Client: Which surface of the target, a nucleotidyltransferase family protein from Ignavibacteria, does my minibinder cover?

The target: MDKTEIQYLLKKNMHKLESMFGVTNIGLFGSYARDENNEQSDIDIVVEVMGADLFLMASLKNYLENIFQKKVDIVRLRKNMNNLLKKRIEQNALYVR

The starting binder: MKTWKERLREFLMAKSEEEVRKLYLEFLKEKGKKVPDKVADQMIKKFSKVVKKLLKFSKKKLKKIVEEVVEEADPDMDVEGVYELVKKAAKKIQ

Co-folded model of the target and the binder:
């Protein structure tokens, strides 16, 4: 699985991500976005949501893991997030909207 | 209105997978959300594993662990993170 397949699957599922989880924006970042991934790499996903809730975020993680059949790490964009992480995402993220 | 920490406490104090399922379905209804049954079942099973671990402790120790976990949890954490907090608190309180 490569970044093109991941972007396709995210785009294909965008309406469901919006309705089920309140996702307003979603993107790929990290090793998969840089074509530096290997078999042990987790898929790093950045999201914007209309309300943070541990149970919705955990459900979203499970949903994406079922789609990708790989472990997913989700980072929620927020104003008070770590500046280094924020810059990394801004430089590398591939949003599907 | 119930906060996500108040909800987390309720989930951690559940006494069975059936109670976890009831709480999760009530949560989805309150939020007006639907998820595929497979996703719901996976969430319920993952969280029930946490509850089963907690039920091995005495009632007194369980309450102390739950309060520490609720204090330390954050909204961007997943169920695995909650499980790790439970393990950490259980070691600390023993």
């Amino acid at each position: 699985m490569d970044k093109t397949e991941i972007q396709y699957l995210l785009k294909k599922n965008m309406h469901k991500l919006e309705s089920m989880f309140g996702v307003t924006n979603i993107g790929l970042f990290g090793s998969y976005a840089r074509d530096e991934n290997n078999e042990q790499s987790d898929i790093d996903i950045v999201v914007e949501v209309m309300g943070a809730d541990l149970f919705l975020m955990a459900s979203l993680k499970n949903y994406l893991e079922n789609i990708f059949q790989k472990k997913v790490d989700i980072v929620r964009l927020r104003k008070n997030m770590n500046n280094l992480l924020k810059k990394r995402i801004e430089q590398n993220a591939l949003y599907v909207r | 209105m119930k906060t996500w920490k108040e909800r987390l406490r309720e989930f951690l104090m559940a006494k069975s997978e059936e109670e976890v399922r009831k709480l999760y379905l009530e949560f989805l209804k309150e939020k007006g959300k639907k998820v595929p049954d497979k996703v719901a079942d996976q969430m319920i099973k993952k969280f029930s594993k946490v509850v089963k671990k907690l039920l091995k402790f005495s009632k007194k120790k369980l309450k102390k662990i739950v309060e520490e976990v609720v204090e330390e949890a954050d909204p961007d954490m997943d169920v695995e993170g909650v499980y790790e907090l439970v393990k950490k608190a259980a070691k600390k309180i023993q």

Consultant: It covers the target helix running from Leu54 to Asn66, the loop just before it, and neighboring patches around Met20 and Arg76. All structures here are computed, so every effect on binding is a prediction, not a measurement.

Client: What about leucine in place of Lys53, in the binder's third helix?

Consultant: That lysine has no steady contact with the target. Predicted affinity holds about level, and the starting design remains the incumbent. Leucine makes no lasting contact either, which probably explains the indifference.

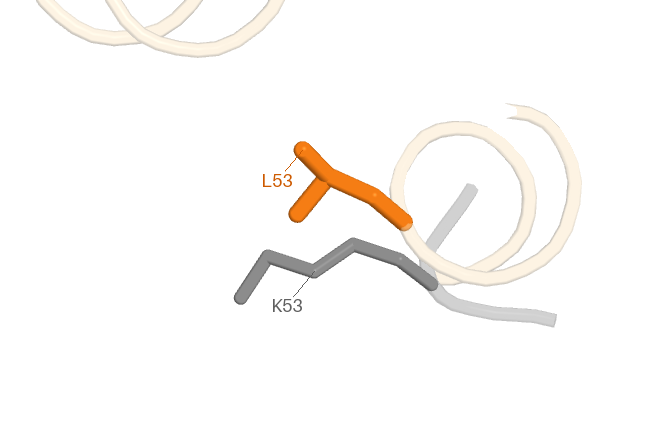
Leucine in place of Lys53, with no target residue near enough to draw; close-ups show old side chains gray, new ones orange and target residues blue. In every panel, a dashed line is a polar contact in that particular model; a bond that most other predictions lack is treated as absent in the text.

Client: And glutamate in place of Lys38, in the same helix?

Consultant: The lysine only grazes target Asn66. This mutant is far superior by the score and becomes the incumbent. Glutamate also just grazes Asn66, while binder Trp4 and Pro75 gain contact with target Asp53 and binder Phe27 loses it. The charge reversal may suit the surroundings, but the contacts don't explain so large a gain.

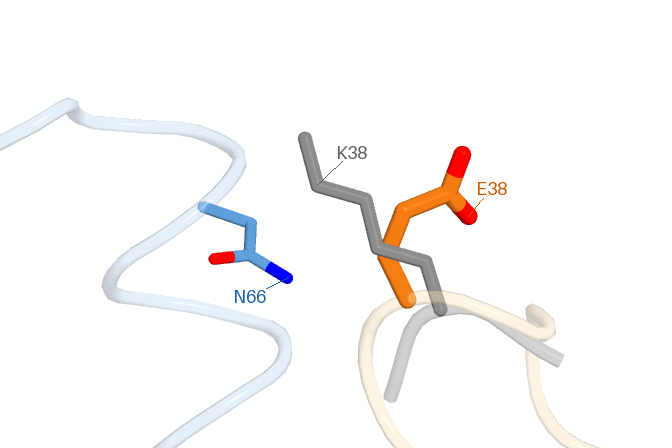
Glutamate in place of Lys38, beside target Asn66.

Client: Threonine in place of Met43?

Consultant: This third-helix methionine lies against target Ala58 and Ser59. Predicted affinity falls, so methionine stays. Threonine keeps Ala58 and hydrogen-bonds to target Asn62, but gives up Ser59, and binder Trp4 and Leu8 lose their packing. A short, branched side chain probably fills this space less well.

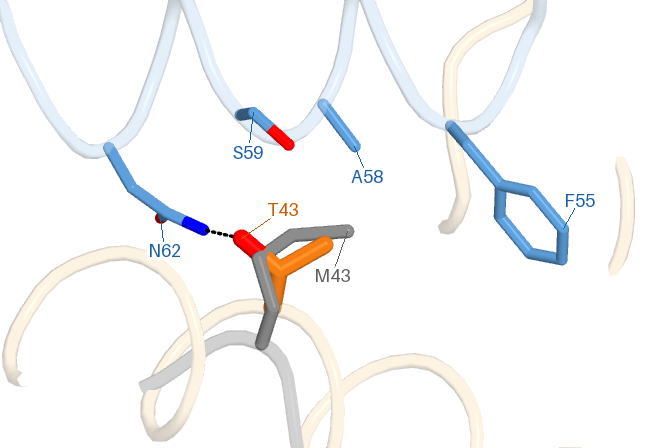
Threonine in place of Met43, with target Phe55, Ala58, Ser59 and Asn62.

Client: Arginine in place of Lys33?

Consultant: From a binder loop, the lysine rests on target Met20 and hydrogen-bonds to the backbone of Ser19. The mutant is far inferior by the score. Arginine keeps both contacts and adds a bond to the target's Glu18 backbone, so the contacts leave the loss unexplained. Its bulkier tip may fit this helix end awkwardly.

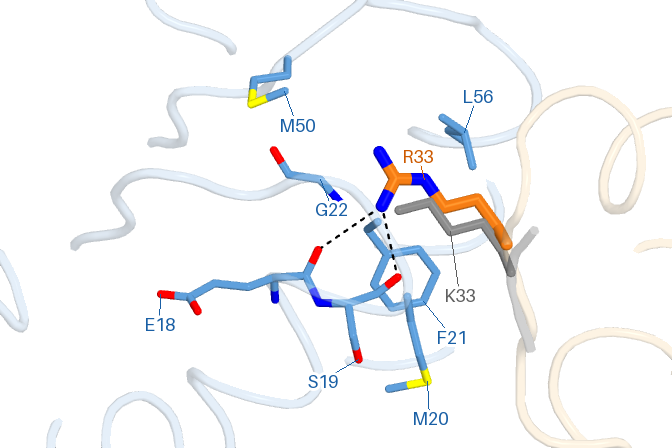
Arginine in place of Lys33, near target Glu18, Ser19, Met20 and Phe21.

Client: Back at position 38, aspartate in place of Glu38?

Consultant: The incumbent's glutamate brushes target Asn66. By the score the two are about equal, and glutamate stays. Aspartate hydrogen-bonds to Asn66 to no evident advantage, suggesting that the shared negative charge matters more than that bond.

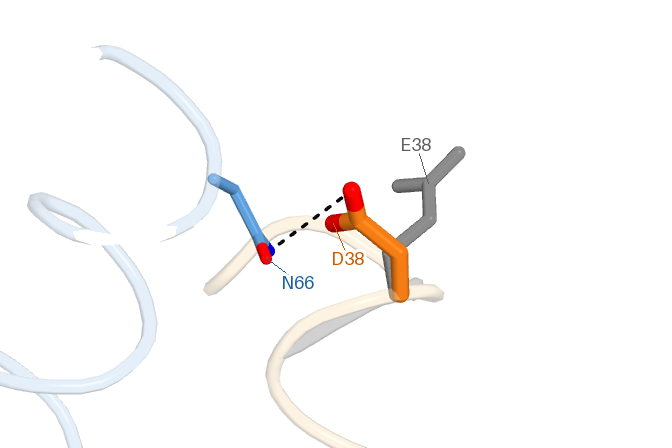
Aspartate in place of Glu38, beside target Asn66.

Client: And methionine in place of Glu38?

Consultant: This replaces the same light touch on target Asn66. Predicted affinity falls sharply, although methionine packs against Asn66. With both acids outranking lysine and methionine, I infer that this position favors negative charge.

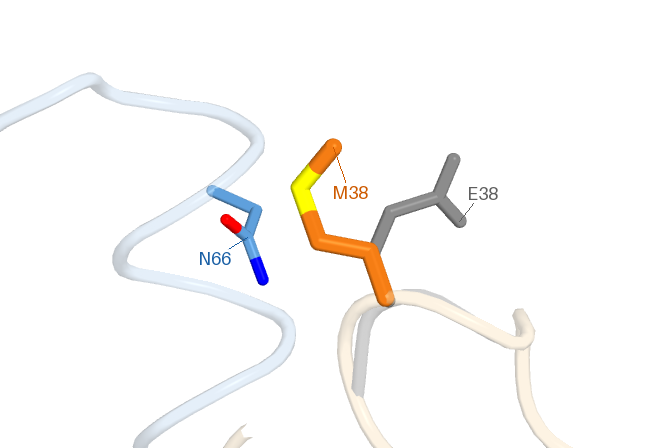
Methionine in place of Glu38, beside target Asn66.

Client: Alanine in place of Val79, in the fifth helix?

Consultant: The valine makes marginal contact with target Ala58. Predicted affinity rises, and this mutant becomes the incumbent, carrying Glu38 along. Alanine has no steady target contact, but binder Glu38 now packs on target Asn66, Met43 on target Phe55, and Asp78 shifts its packing from target Lys61 to Ala58. Less bulk may let the neighbors settle closer.

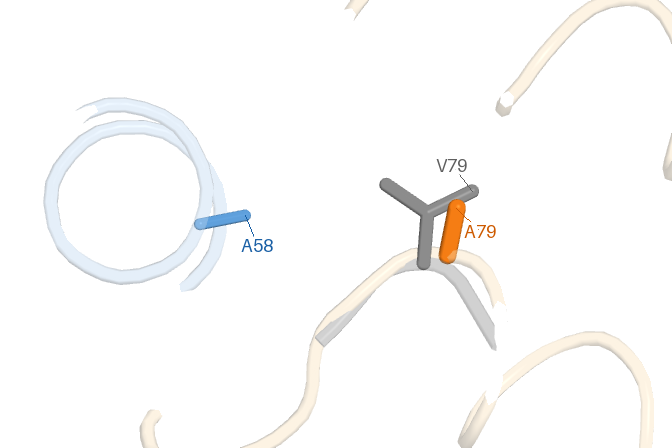
Alanine in place of Val79, near target Ala58.

Client: Serine in place of Asp78?

Consultant: This loop aspartate sits against target Ala58 and forms a salt bridge with target Lys61. The change leaves the design far inferior by the score. Serine touches Lys61 but has no charge to pair with it, the likely cost. Binder Met43 also comes off target Phe55.

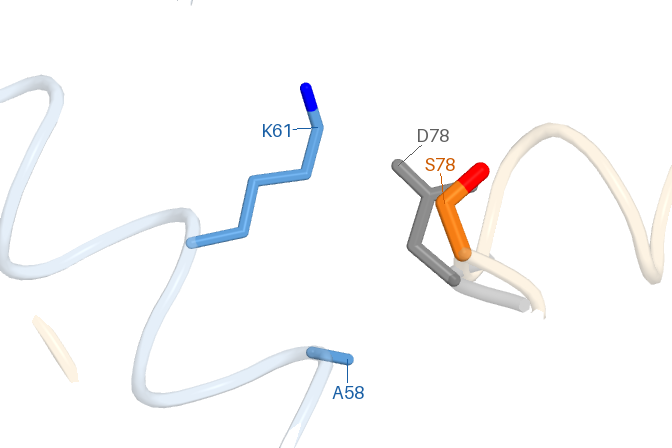
Serine in place of Asp78, with target Ala58 and Lys61.

Client: Leucine in place of Gln42?

Consultant: In the third helix, the glutamine packs on target Asn62 and hydrogen-bonds to Asn66. Predicted affinity falls steeply. Leucine keeps the packing but cannot make the bond, and binder Glu38 loses its packing on Asn66. These target amides seem to want a polar partner here.

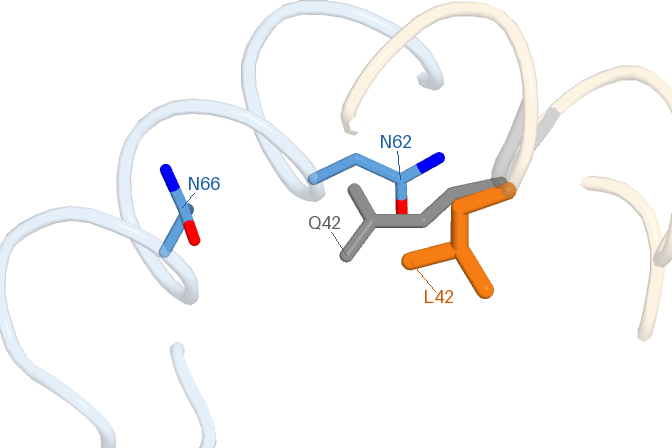
Leucine in place of Gln42, with target Asn62 and Asn66.

Client: Leucine in place of Val82?

Consultant: This fifth-helix valine just reaches target Leu54. By the score, the mutant is much inferior to the incumbent. Leucine does pack on Leu54, but the contacts that binder Glu38, Met43 and Asp78 gained with Ala79 disappear. Extra bulk may prop the surfaces apart.

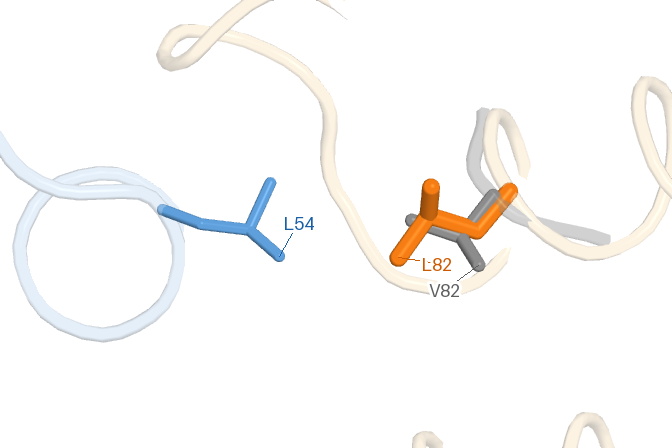
Leucine in place of Val82, beside target Leu54.

Client: Glutamate in place of Asp41?

Consultant: The aspartate, in the third helix, has no stable partner on the target. Predicted affinity is essentially unchanged, and the incumbent stands. Glutamate finds no partner either and keeps the same charge, so presumably little changes for the target.

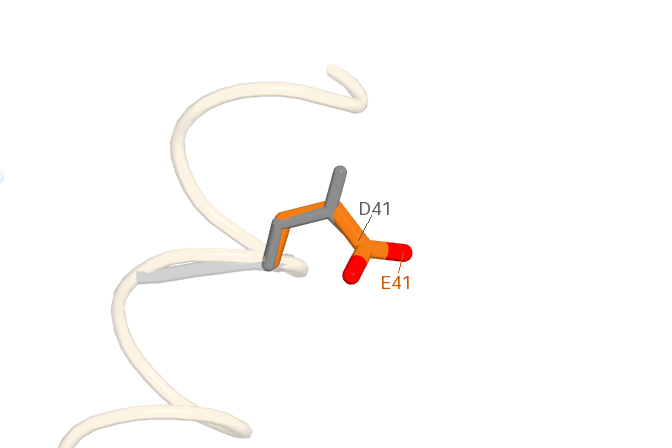
Glutamate in place of Asp41, with no target residue near enough to draw.

Client: Leucine in place of Phe27?

Consultant: From the second helix, the ring spans target Asp53, Phe55 and Leu56. A large fall in predicted affinity follows. Leucine reaches only Phe55, and although binder Lys31 picks up Leu56, Glu38 and Asp78 lose packing. The broad ring probably covers ground that leucine cannot.

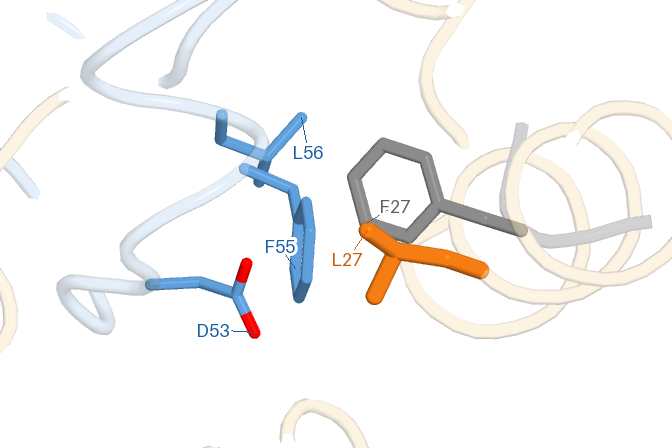
Leucine in place of Phe27, with target Asp53, Phe55 and Leu56.

Client: Alanine in place of Leu8?

Consultant: This first-helix leucine presses on target Phe55. The alanine version is far inferior by the score. It makes no steady contact, binder Trp4 loses its packing, and Lys31 loses its salt bridge to target Asp53. Shortening the side chain likely loosens the hydrophobic cluster around Phe55.

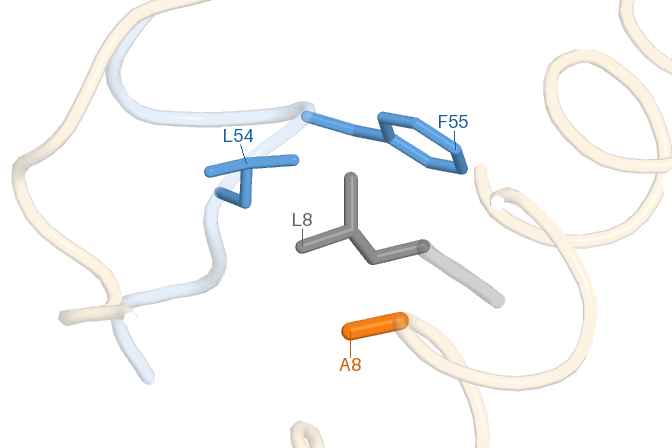
Alanine in place of Leu8, with target Leu54 and Phe55.

Client: Arginine in place of Trp4?

Consultant: The tryptophan, also in the first helix, covers target Asp53 and Leu54. Predicted affinity falls a long way. Arginine instead hydrogen-bonds to the backbone of target Ala52, while binder Leu8 leaves target Phe55 and the Lys31 salt bridge breaks. That bond apparently cannot replace a wide aromatic surface.

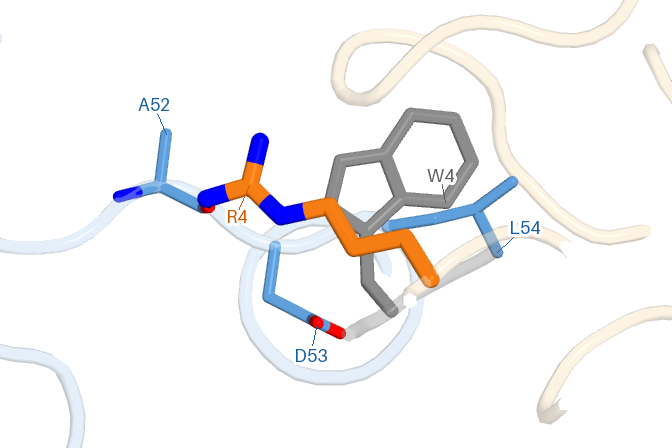
Arginine in place of Trp4, with target Ala52, Asp53 and Leu54.

Client: Leucine in place of Phe47?

Consultant: This third-helix ring rests against target Phe55. The mutant comes out far inferior by the score. Its modelled placement is too uncertain to read contacts from, so lost ring-to-ring packing is only a plausible explanation.

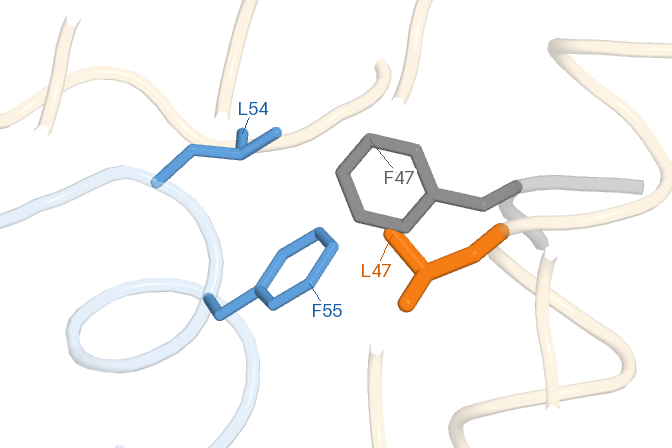
Leucine in place of Phe47, with target Leu54 and Phe55.

Client: Phenylalanine in place of Tyr24?

Consultant: The second-helix tyrosine hydrogen-bonds to target Ser59. Here predicted affinity falls. Phenylalanine lacks the hydroxyl and only skims Ser59, which points to the missing bond as the cause.

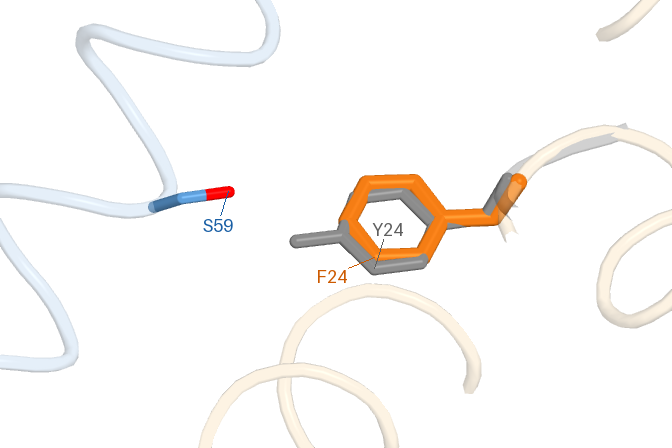
Phenylalanine in place of Tyr24, beside target Ser59.

Client: Which design is best overall?

Consultant: The one with glutamate in place of Lys38 and alanine in place of Val79. It is far superior to the start by the score, with a confidently predicted interface.

Its sequence: MKTWKERLREFLMAKSEEEVRKLYLEFLKEKGKKVPDEVADQMIKKFSKVVKKLLKFSKKKLKKIVEEVVEEADPDMDAEGVYELVKKAAKKIQ

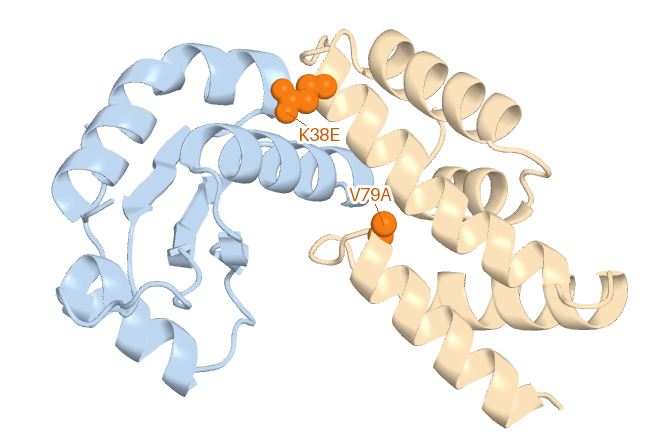
The final complex, with the target pale blue, the binder pale orange, and Glu38 and Ala79 as orange spheres.

Client: So what does this target want from a binder?

Consultant: The predictions favor large hydrophobic side chains around target Leu54, Phe55 and Leu56, supplied by binder Trp4, Leu8, Phe27, Met43 and Phe47. Around that core they favor matched polar groups: Tyr24 for target Ser59, Gln42 for target Asn66, Asp78 for target Lys61, and lysine rather than arginine at binder position 33. An acid suits position 38, and the smaller options, alanine and valine, suit 79 and 82.

They disfavor shrinking the core residues, removing those polar partners, or adding bulk at 82. An extra contact alone is no guarantee, since several mutants gain one while predicted affinity falls.